# Side-chain replacements in a nanobody against a Bacillota alpha/beta hydrolase

The nanobody covered a largely nonpolar surface of helix, strand and loop on an alpha/beta hydrolase from Bacillota. Structures and binding effects alike were predicted by evaluating modelled interfaces, and nothing was measured.

Target: MSTATVRKERLEFKSGGTACVGYLYGKSTEIPKPCIIMGAGFGGTQDTPSMVAVATAFAQAGFHAFTFDYRNLGESEGEIRQLVSVSDQQEDFMQAIRYIKKHPAVDETRLGL

Starting nanobody: QVQLQESGGGLVQAGGSLRLSCAASGTISSNNFMGWYRQAPGKERELVAGIFSGIGPGYADSVKGRFTISRDNAKNTVYLQMNSLKPEDTAVYYCAVLINEDVFGGEFTFYWGQGTQVTVSS

Folding the sequences together gives this model.
């Protein structure tokens, strides 16, 4: 059986004046789907093979997955590169949730964290 | 630490049914993802079905309509009812739990079971 191709949409959202970059994984659909929001772990970035594999697997199983880089890491802005601040990362995660809830492909009532 | 214990695998004829169970021990939340992956010889491990409490299930296209995932949060147990089994469903089936250590800190840990063999004969 043929399956639809998992697509990867690059998105930006603001957090504390910083532009953060994320990717929405999913298969094309006419109806909104539940979404799992995934930040990269401590000091990491969303482009690691394990993060990509997990997000792709969720998309293949009919969820959307939204990964993102915290500020100062990966593709996200930040002047002090690789600086990790727990409170800043908590804000970034909250803003990622608020941002992706508005995306037309995402069912805002069904978010996984 | 979370420990996962799968059961319910075995040998079945094509068209038959099996029910897999996976009990999780340790500290988990009803909001944690639980799911089933499978790996056939020489193939990559693939997600077959997953469930978040409150969100409902997701399925790989190859099993949609034939497999049903369900979750008993009181027992921290996830089930996979597999109907209309085909030889291509033959694989080792692994239970997985994704533990989110800090929702806003983005720390995630996957825990895996040992796997249970499902063999579908033609």
């Amino acid at each position: 059986m043929s399956t639809a191709t998992v697509r990867k949409e690059r998105l930006e959202f603001k957090s504390g004046g910083t532009a953060c970059v994320g990717y929405l994984y999913g298969k094309s659909t006419e109806i909104p789907k539940p979404c799992i929001i995934m930040g990269a772990g401590f000091g990491g970035t969303q482009d690691t093979p394990s993060m990509v594999a997990v997000a792709t697997a969720f998309a293949q199983a009919g969820f959307h997955a939204f990964t993102f880089d915290y500020r100062n890491l990966g593709e996200s802005e930040g002047e002090i590169r690789q600086l990790v601040s727990v409170s800043d990362q908590q804000e970034d995660f909250m803003q990622a949730i608020r941002y992706i809830k508005k995306h037309p492909a995402v069912d805002e009532t069904r978010l996984g964290l | 630490q979370v420990q996962l214990q799968e059961s319910g695998g075995g040998l079945v004829q094509a068209g038959g049914s099996l029910r897999l169970s996976c009990a999780a021990s340790g500290t988990i939340s009803s909001n944690n993802f639980m799911g089933w992956y499978r790996q056939a010889p020489g193939k990559e491990r693939e997600l077959v079905a997953g469930i978040f409490s409150g969100i409902g299930p997701g399925y790989a296209d190859s099993v949609k309509g034939r497999f049903t995932i369900s979750r008993d949060n009181a027992k921290n147990t996830v089930y996979l009812q597999m109907n209309s089994l085909k030889p291509e469903d033959t694989a080792v089936y692994y239970c997985a739990v994704l533990i989110n250590e800090d929702v806003f800190g983005g720390e995630f840990t996957f825990y895996w079971g040992q796997g249970t063999q499902v063999t579908v004969s033609s």

Numbering ran sequentially along each chain, without an antibody scheme. Initially, the binder's CDR2 lay against target Pro34, Ile36, Phe63 and Arg110 to Gly112. CDR1 and the framework met the helix bearing target Phe58, while CDR3 reached target Met38, Val54, Tyr70, Gln90 and Phe93.

## 1. Tyr59Phe and Phe108Leu

With Tyr59Phe in CDR2 and Phe108Leu in CDR3, predicted association seemed to hold, and the starting design was retained. Binder Phe59 kept the backbone hydrogen bond with target Ala61, and Leu108 still packed against target Met38. Neither contact apparently needed the original side chain.

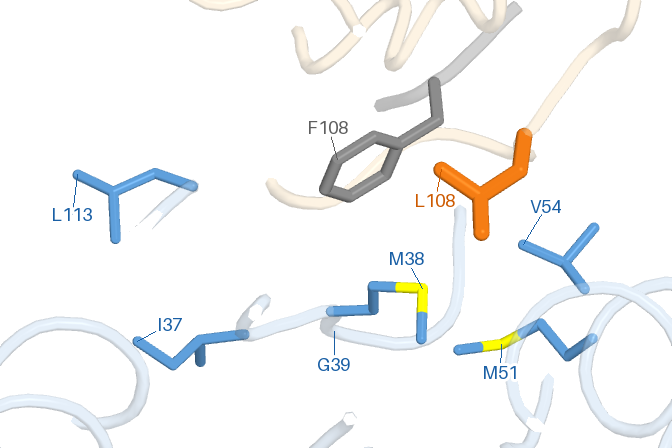
Phe108Leu near target Met38, Met51 and Val54, with the old side chain gray, the new one orange and target residues blue. In every panel, a dashed line is a polar contact in that particular model; the description keeps to bonds found in a majority of the models.

## 2. Gly56Leu and Tyr59Asp

Against the starting design, Gly56Leu with Tyr59Asp in CDR2 was predicted to bind about equally and was not kept. Binder position 56 stayed peripheral, and Asp59 lost the bond with target Ala61. New contacts, including a hydrogen bond from binder Asn31 to the target's Leu113 backbone, may have compensated.

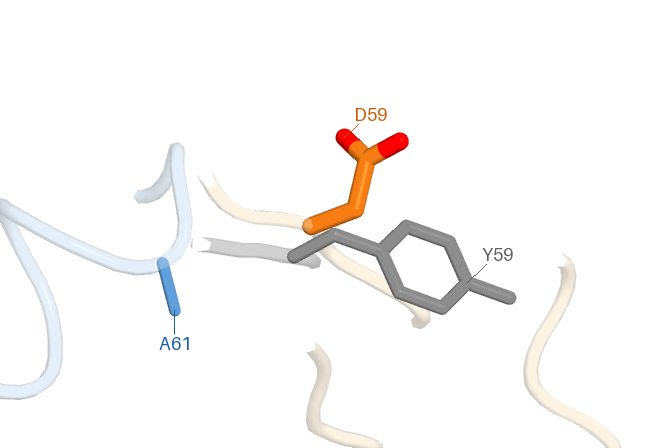
Tyr59Asp beside target Ala61.

## 3. Phe104Met, Glu107Ile and Phe108Tyr

The CDR3 mutant Phe104Met, Glu107Ile and Phe108Tyr was predicted to bind more strongly and became the best design so far. Binder Met104 retained packing on target Gln90 and Phe93, added Tyr70 and Gln89, and hydrogen-bonded to Tyr70 through its backbone. Flexible methionine may have fitted better than a rigid ring, though no replacement was isolated. Binder Ile107 made no lasting contact, Tyr108 stayed on target Met38, and Gly105 gained a backbone bond with target Gly41.

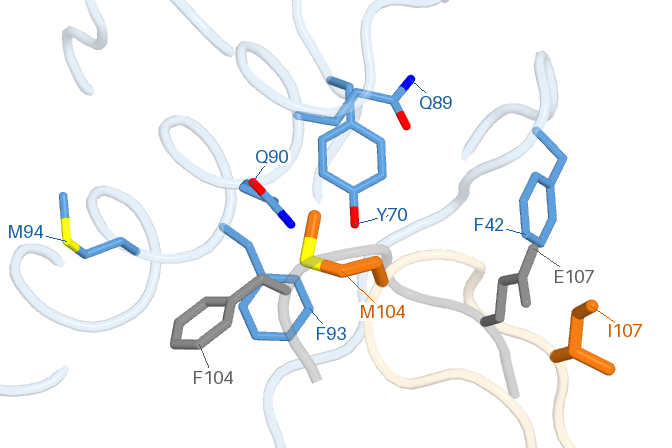
Phe104Met and Glu107Ile with target Phe42, Tyr70, Gln89, Gln90 and Phe93.

## 4. Ile55Ala, Tyr59Gly and Val103Leu

With Ile55Ala, Tyr59Gly and Val103Leu, predicted association deteriorated sharply, and the mutant was discarded. It could not be placed reliably. Binder Ile55 had packed against target Pro34, Arg110 and Leu111, which alanine would struggle to reach. Added backbone flexibility at binder position 59, or altered packing of 103 against target Phe93 and Leu113, could also have contributed.

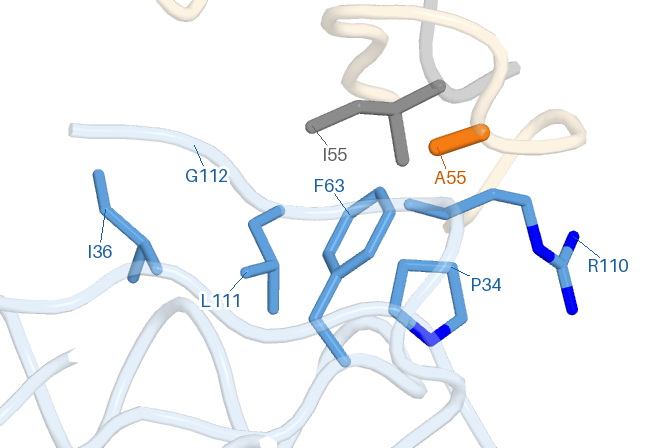
Ile55Ala near target Pro34, Arg110 and Leu111.

## 5. Ile55Phe and Asn100Thr

Ile55Phe with Asn100Thr gave stronger predicted binding than the best design so far, and both were carried forward. Binder Phe55 spread across target Pro34, Cys35, Ile36, Phe58, Phe63, Leu111 and Gly112, and its backbone bonded to Arg110. Binder Thr100 in CDR3 had no persistent contact. The ring filling a nonpolar patch was the likelier explanation, although packing also changed elsewhere.

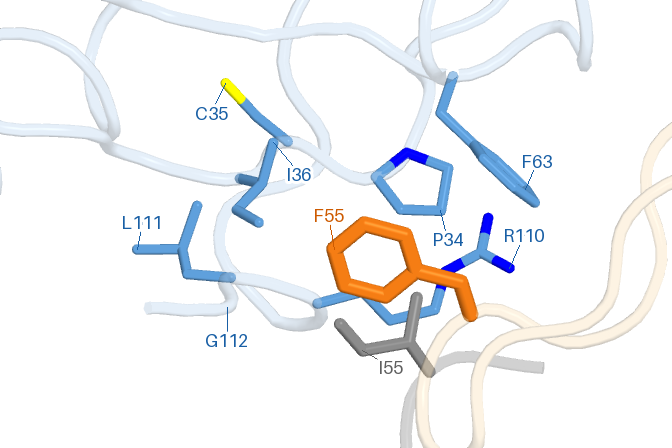
Ile55Phe among target Pro34, Cys35, Ile36, Phe63 and Leu111.

## 6. Phe55Tyr and Val103Trp

The Phe55Tyr and Val103Trp mutant was predicted to bind far less strongly and was dropped. No dependable pose emerged. Tyrosine brought a hydroxyl to the nonpolar patch under binder position 55, while tryptophan may have been too bulky where Val103 had met target Phe93 and Leu113.

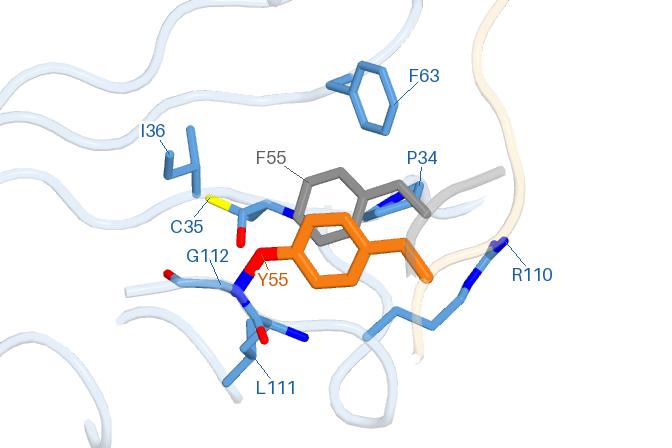
Phe55Tyr near target Pro34, Ile36 and Phe63.

## 7. Phe52Trp and Val103Thr

With Phe52Trp in CDR2 and Val103Thr, modelled association fell steeply, so neither was kept. Binder Trp52 added target Ile36 and Gly112 to its contact with Phe58, while binder Phe55 lost Phe58. Binder Thr103 kept valine's partners and bonded to the target's Leu113 backbone. These contacts did not readily explain the decline; crowding or partial burial of a hydroxyl was possible.

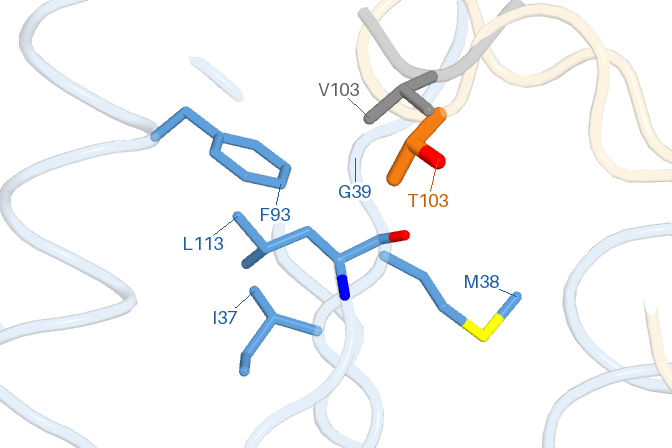
Val103Thr near target Phe93 and Leu113.

## 8. Phe55Gly and Gly105Arg

Compared with the best design so far, Phe55Gly with Gly105Arg was much weaker in prediction and was set aside. The binder shifted, and Gly55 only grazed target Arg110. Binder Arg105 packed on target Phe42 but lost the backbone bond with Gly41. Binder Phe33 and Phe52 reached target Phe63, apparently without making up for the losses.

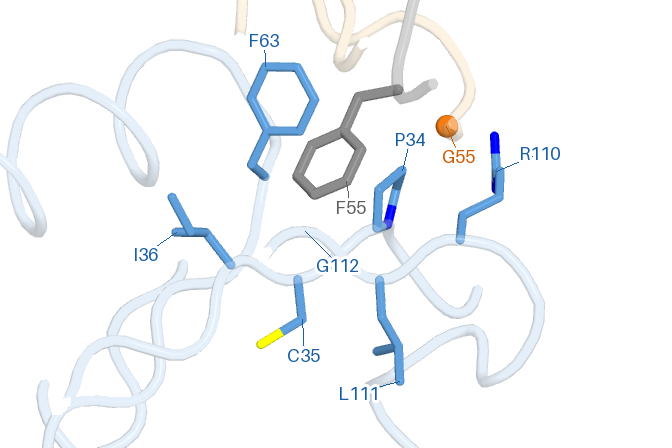
Phe55Gly near target Pro34, Phe63 and Arg110.

## 9. Phe55Tyr and Tyr108Ser

The mutant carrying Phe55Tyr and Tyr108Ser was expected to bind far less strongly and went no further. Its placement was uncertain. Serine was probably too short to cover target Met38, Met51 and Val54 as binder Tyr108 had. Both Tyr55 mutants had now lacked a reliable pose, casting suspicion on the hydroxyl without isolating it.

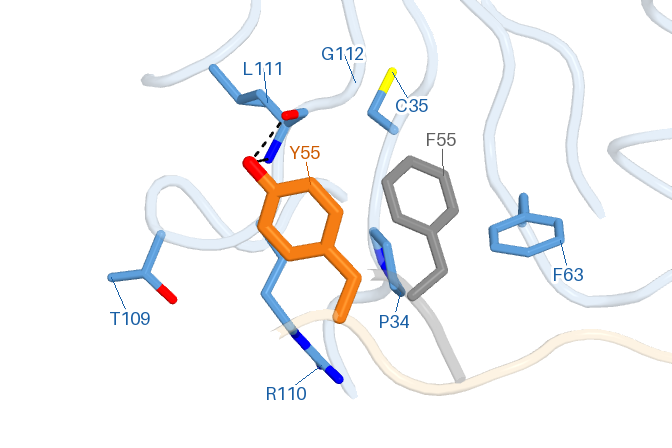
Phe55Tyr with target Pro34, Cys35, Phe63 and Leu111.

## 10. Leu98Ile and Gly105Asp

With Leu98Ile and Gly105Asp in CDR3, predicted association improved greatly, making this the best design so far. Binder Ile98 only brushed target Val54 and Ala57, whereas leucine had packed on Val54. Binder Asp105 preserved the backbone bond with target Gly41, and Gly106 gained one with target Gly39. Binder Phe33 and Leu47 added packing on target Ala61 and Ala57, respectively. Neither new side chain made a substantial contact, so the pair may have acted by settling the loop's shape.

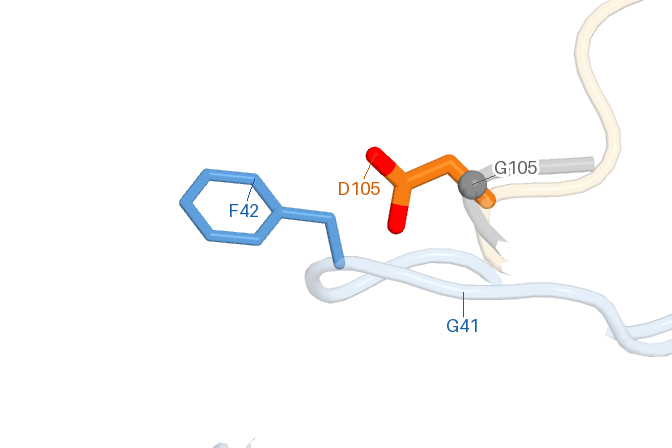
Gly105Asp beside target Gly41 and Phe42.

## 11. Gly58Phe and Gly106Tyr

Gly58Phe in CDR2 with Gly106Tyr was predicted to be far weaker than the best design so far and was rejected. No trustworthy complex resulted. Binder Gly58 had lightly touched target Ala61 and Phe63, and Gly106 had bonded with target Gly39. Either close approach may have left no room for a ring.

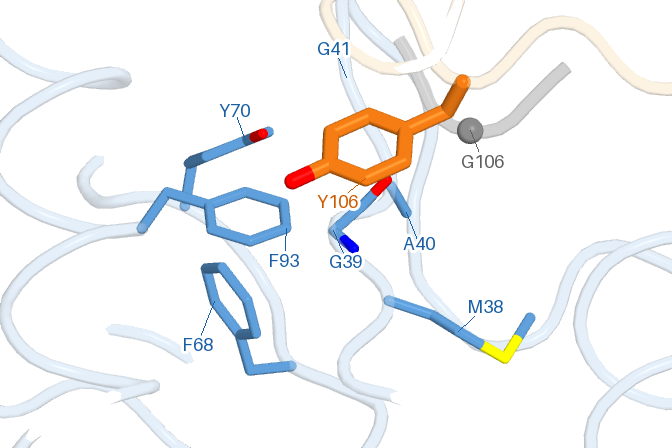
Gly106Tyr laid onto the earlier design's pose, near target Met38, Gly39 and Tyr70.

## 12. Phe55Ser and Gly56Gln

The Phe55Ser and Gly56Gln mutant bound much less strongly in prediction and was abandoned. Its pose was unresolved. Small, polar serine seemed a poor substitute for the ring on the target's Pro34 and Phe63 patch. Binder position 56 had accepted leucine earlier, which pointed more toward position 55.

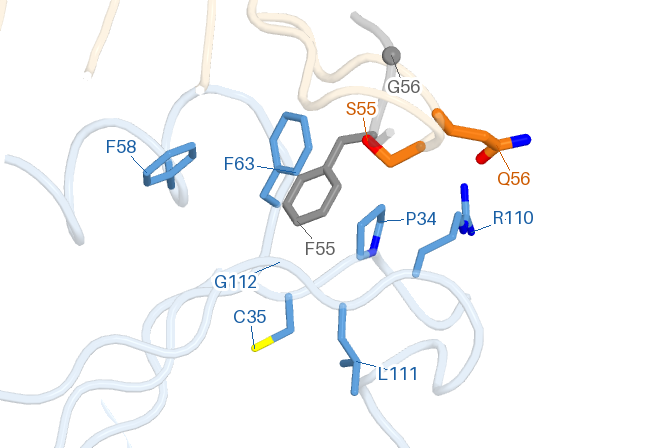
Phe55Ser and Gly56Gln near target Pro34, Phe58, Phe63 and Arg110.

## 13. Met104Ala and Asp105Glu

With Met104Ala and Asp105Glu, computed association worsened greatly, and both were dropped. Binder Ala104 kept its backbone bond to target Tyr70 but lost all packing on Tyr70, Gln89, Gln90 and Phe93. Binder Glu105 kept the bond with target Gly41 and added packing and a hydrogen bond with Phe42. The missing methionine packing probably outweighed those additions.

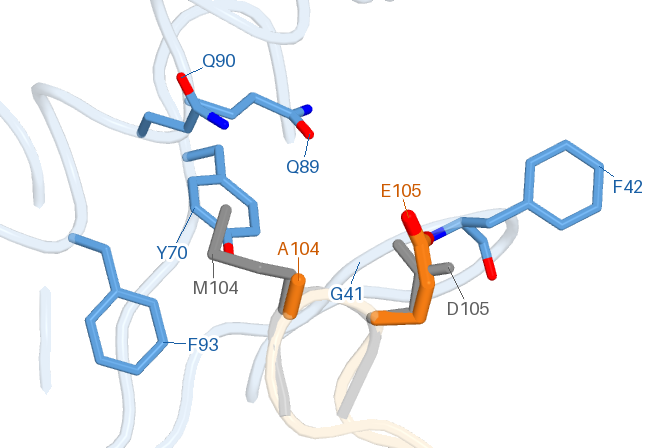
Met104Ala and Asp105Glu with target Gly41, Phe42, Tyr70 and Phe93.

## 14. Met104Leu and Gly106Val

Relative to the best design so far, Met104Leu with Gly106Val was far weaker by prediction and was not adopted. The binder found no convincing placement. Branched leucine may have fitted poorly between target Tyr70 and Phe93, or valine may have obstructed the backbone approach to target Gly39.

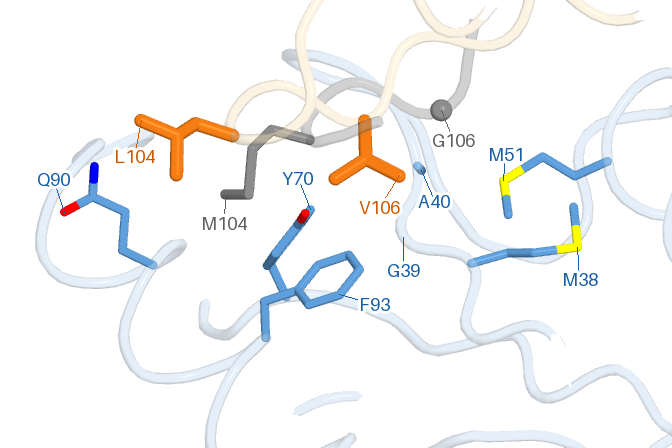
Met104Leu and Gly106Val near target Gly39, Tyr70 and Phe93.

## 15. Phe52Leu, Phe55Ile and Tyr59Leu

The CDR2 mutant Phe52Leu, Phe55Ile and Tyr59Leu was predicted to bind far less strongly and was discarded. Binder Ile55 lost target Cys35, Ile36 and Phe58, along with the hydrogen bond to Arg110. Binder Leu52 reached target Ile36 and Phe63 as well as Phe58, and Leu59 kept its bond with target Ala61. Aliphatic side chains apparently covered this patch less effectively than the rings.

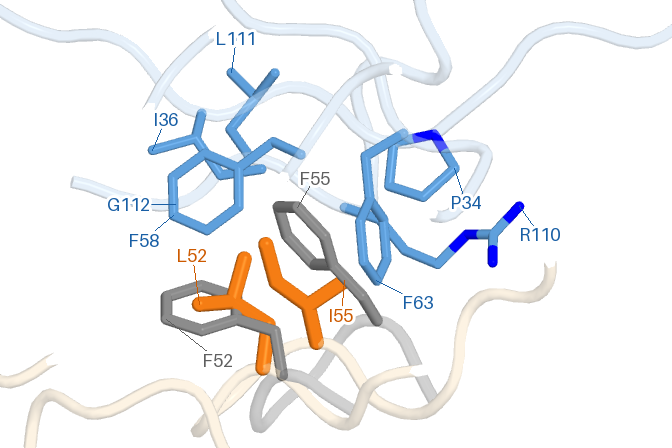
Phe55Ile and Phe52Leu with target Pro34, Ile36, Phe58 and Phe63.

## 16. Gly54Asn and Gly106Leu

With Gly54Asn in CDR2 and Gly106Leu, predicted association declined sharply, and neither was retained. The model gave no reliable arrangement. Binder Gly54 had only skimmed target Arg110, though it might have shaped its loop. Leucine again put bulk where the binder's backbone had met target Gly39.

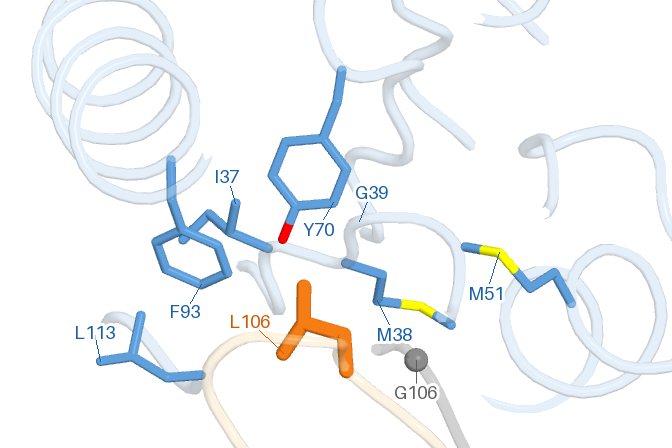
Gly106Leu near target Met38, Gly39 and Tyr70.

## 17. Gly58Leu, Asp105Glu and Gly106Ala

Gly58Leu, Asp105Glu and Gly106Ala together gave far weaker predicted binding than the best design so far, which stood. No credible pose was obtained. Binder Glu105 had allowed a pose before, so suspicion fell more on the lost glycines. Even a methyl group might have crowded target Gly39, though leucine near target Ala61 was another possible cause.

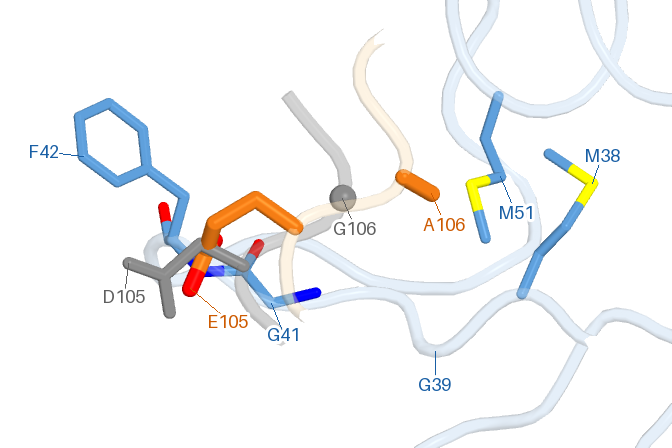
Asp105Glu and Gly106Ala near target Gly39, Gly41 and Phe42.

## What the predictions favored

The best design overall was mutant 10, carrying Ile55Phe, Leu98Ile, Asn100Thr, Phe104Met, Gly105Asp, Glu107Ile and Phe108Tyr. Its interface was modelled with confidence, and its predicted binding far exceeded that of the starting design.

Final nanobody: QVQLQESGGGLVQAGGSLRLSCAASGTISSNNFMGWYRQAPGKERELVAGIFSGFGPGYADSVKGRFTISRDNAKNTVYLQMNSLKPEDTAVYYCAVIITEDVMDGIYTFYWGQGTQVTVSS

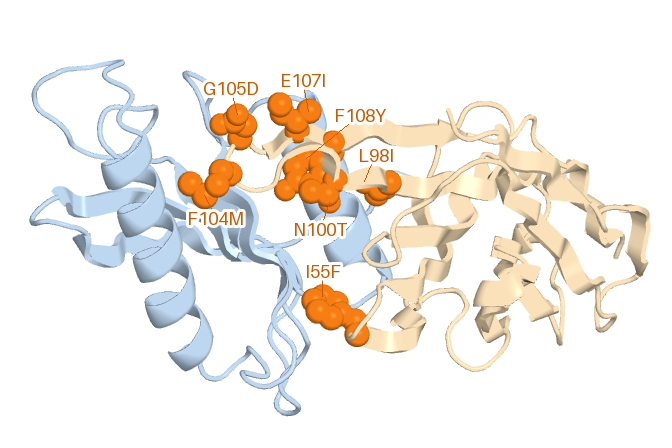
The final complex, with the target pale blue, the binder pale orange and side chains differing from the start as orange spheres.

The predictions favored nonpolar packing combined with close backbone pairing, although replacements always came in groups and individual roles remained inferences. Binder position 55 did best as phenylalanine, covering the patch around target Pro34, Ile36, Phe63 and Leu111, with binder Phe52 alongside on target Phe58. Binder Met104 suited the space by target Tyr70, Gln89, Gln90 and Phe93, and Val103 suited target Phe93 and Leu113. A sizeable, mostly nonpolar side chain at binder position 108 covered target Met38.

Binder Asp105, introduced with Ile98, and Gly106 were favored for backbone pairing with target Gly41 and Gly39, while binder position 59 was more tolerant. The predictions argued against smaller or hydroxyl-bearing residues at binder position 55, against shortening 104, and against bulky or polar residues at 103. They also favored keeping binder glycines 58 and 106, since every mutant that added a side chain at either lacked a reliable pose.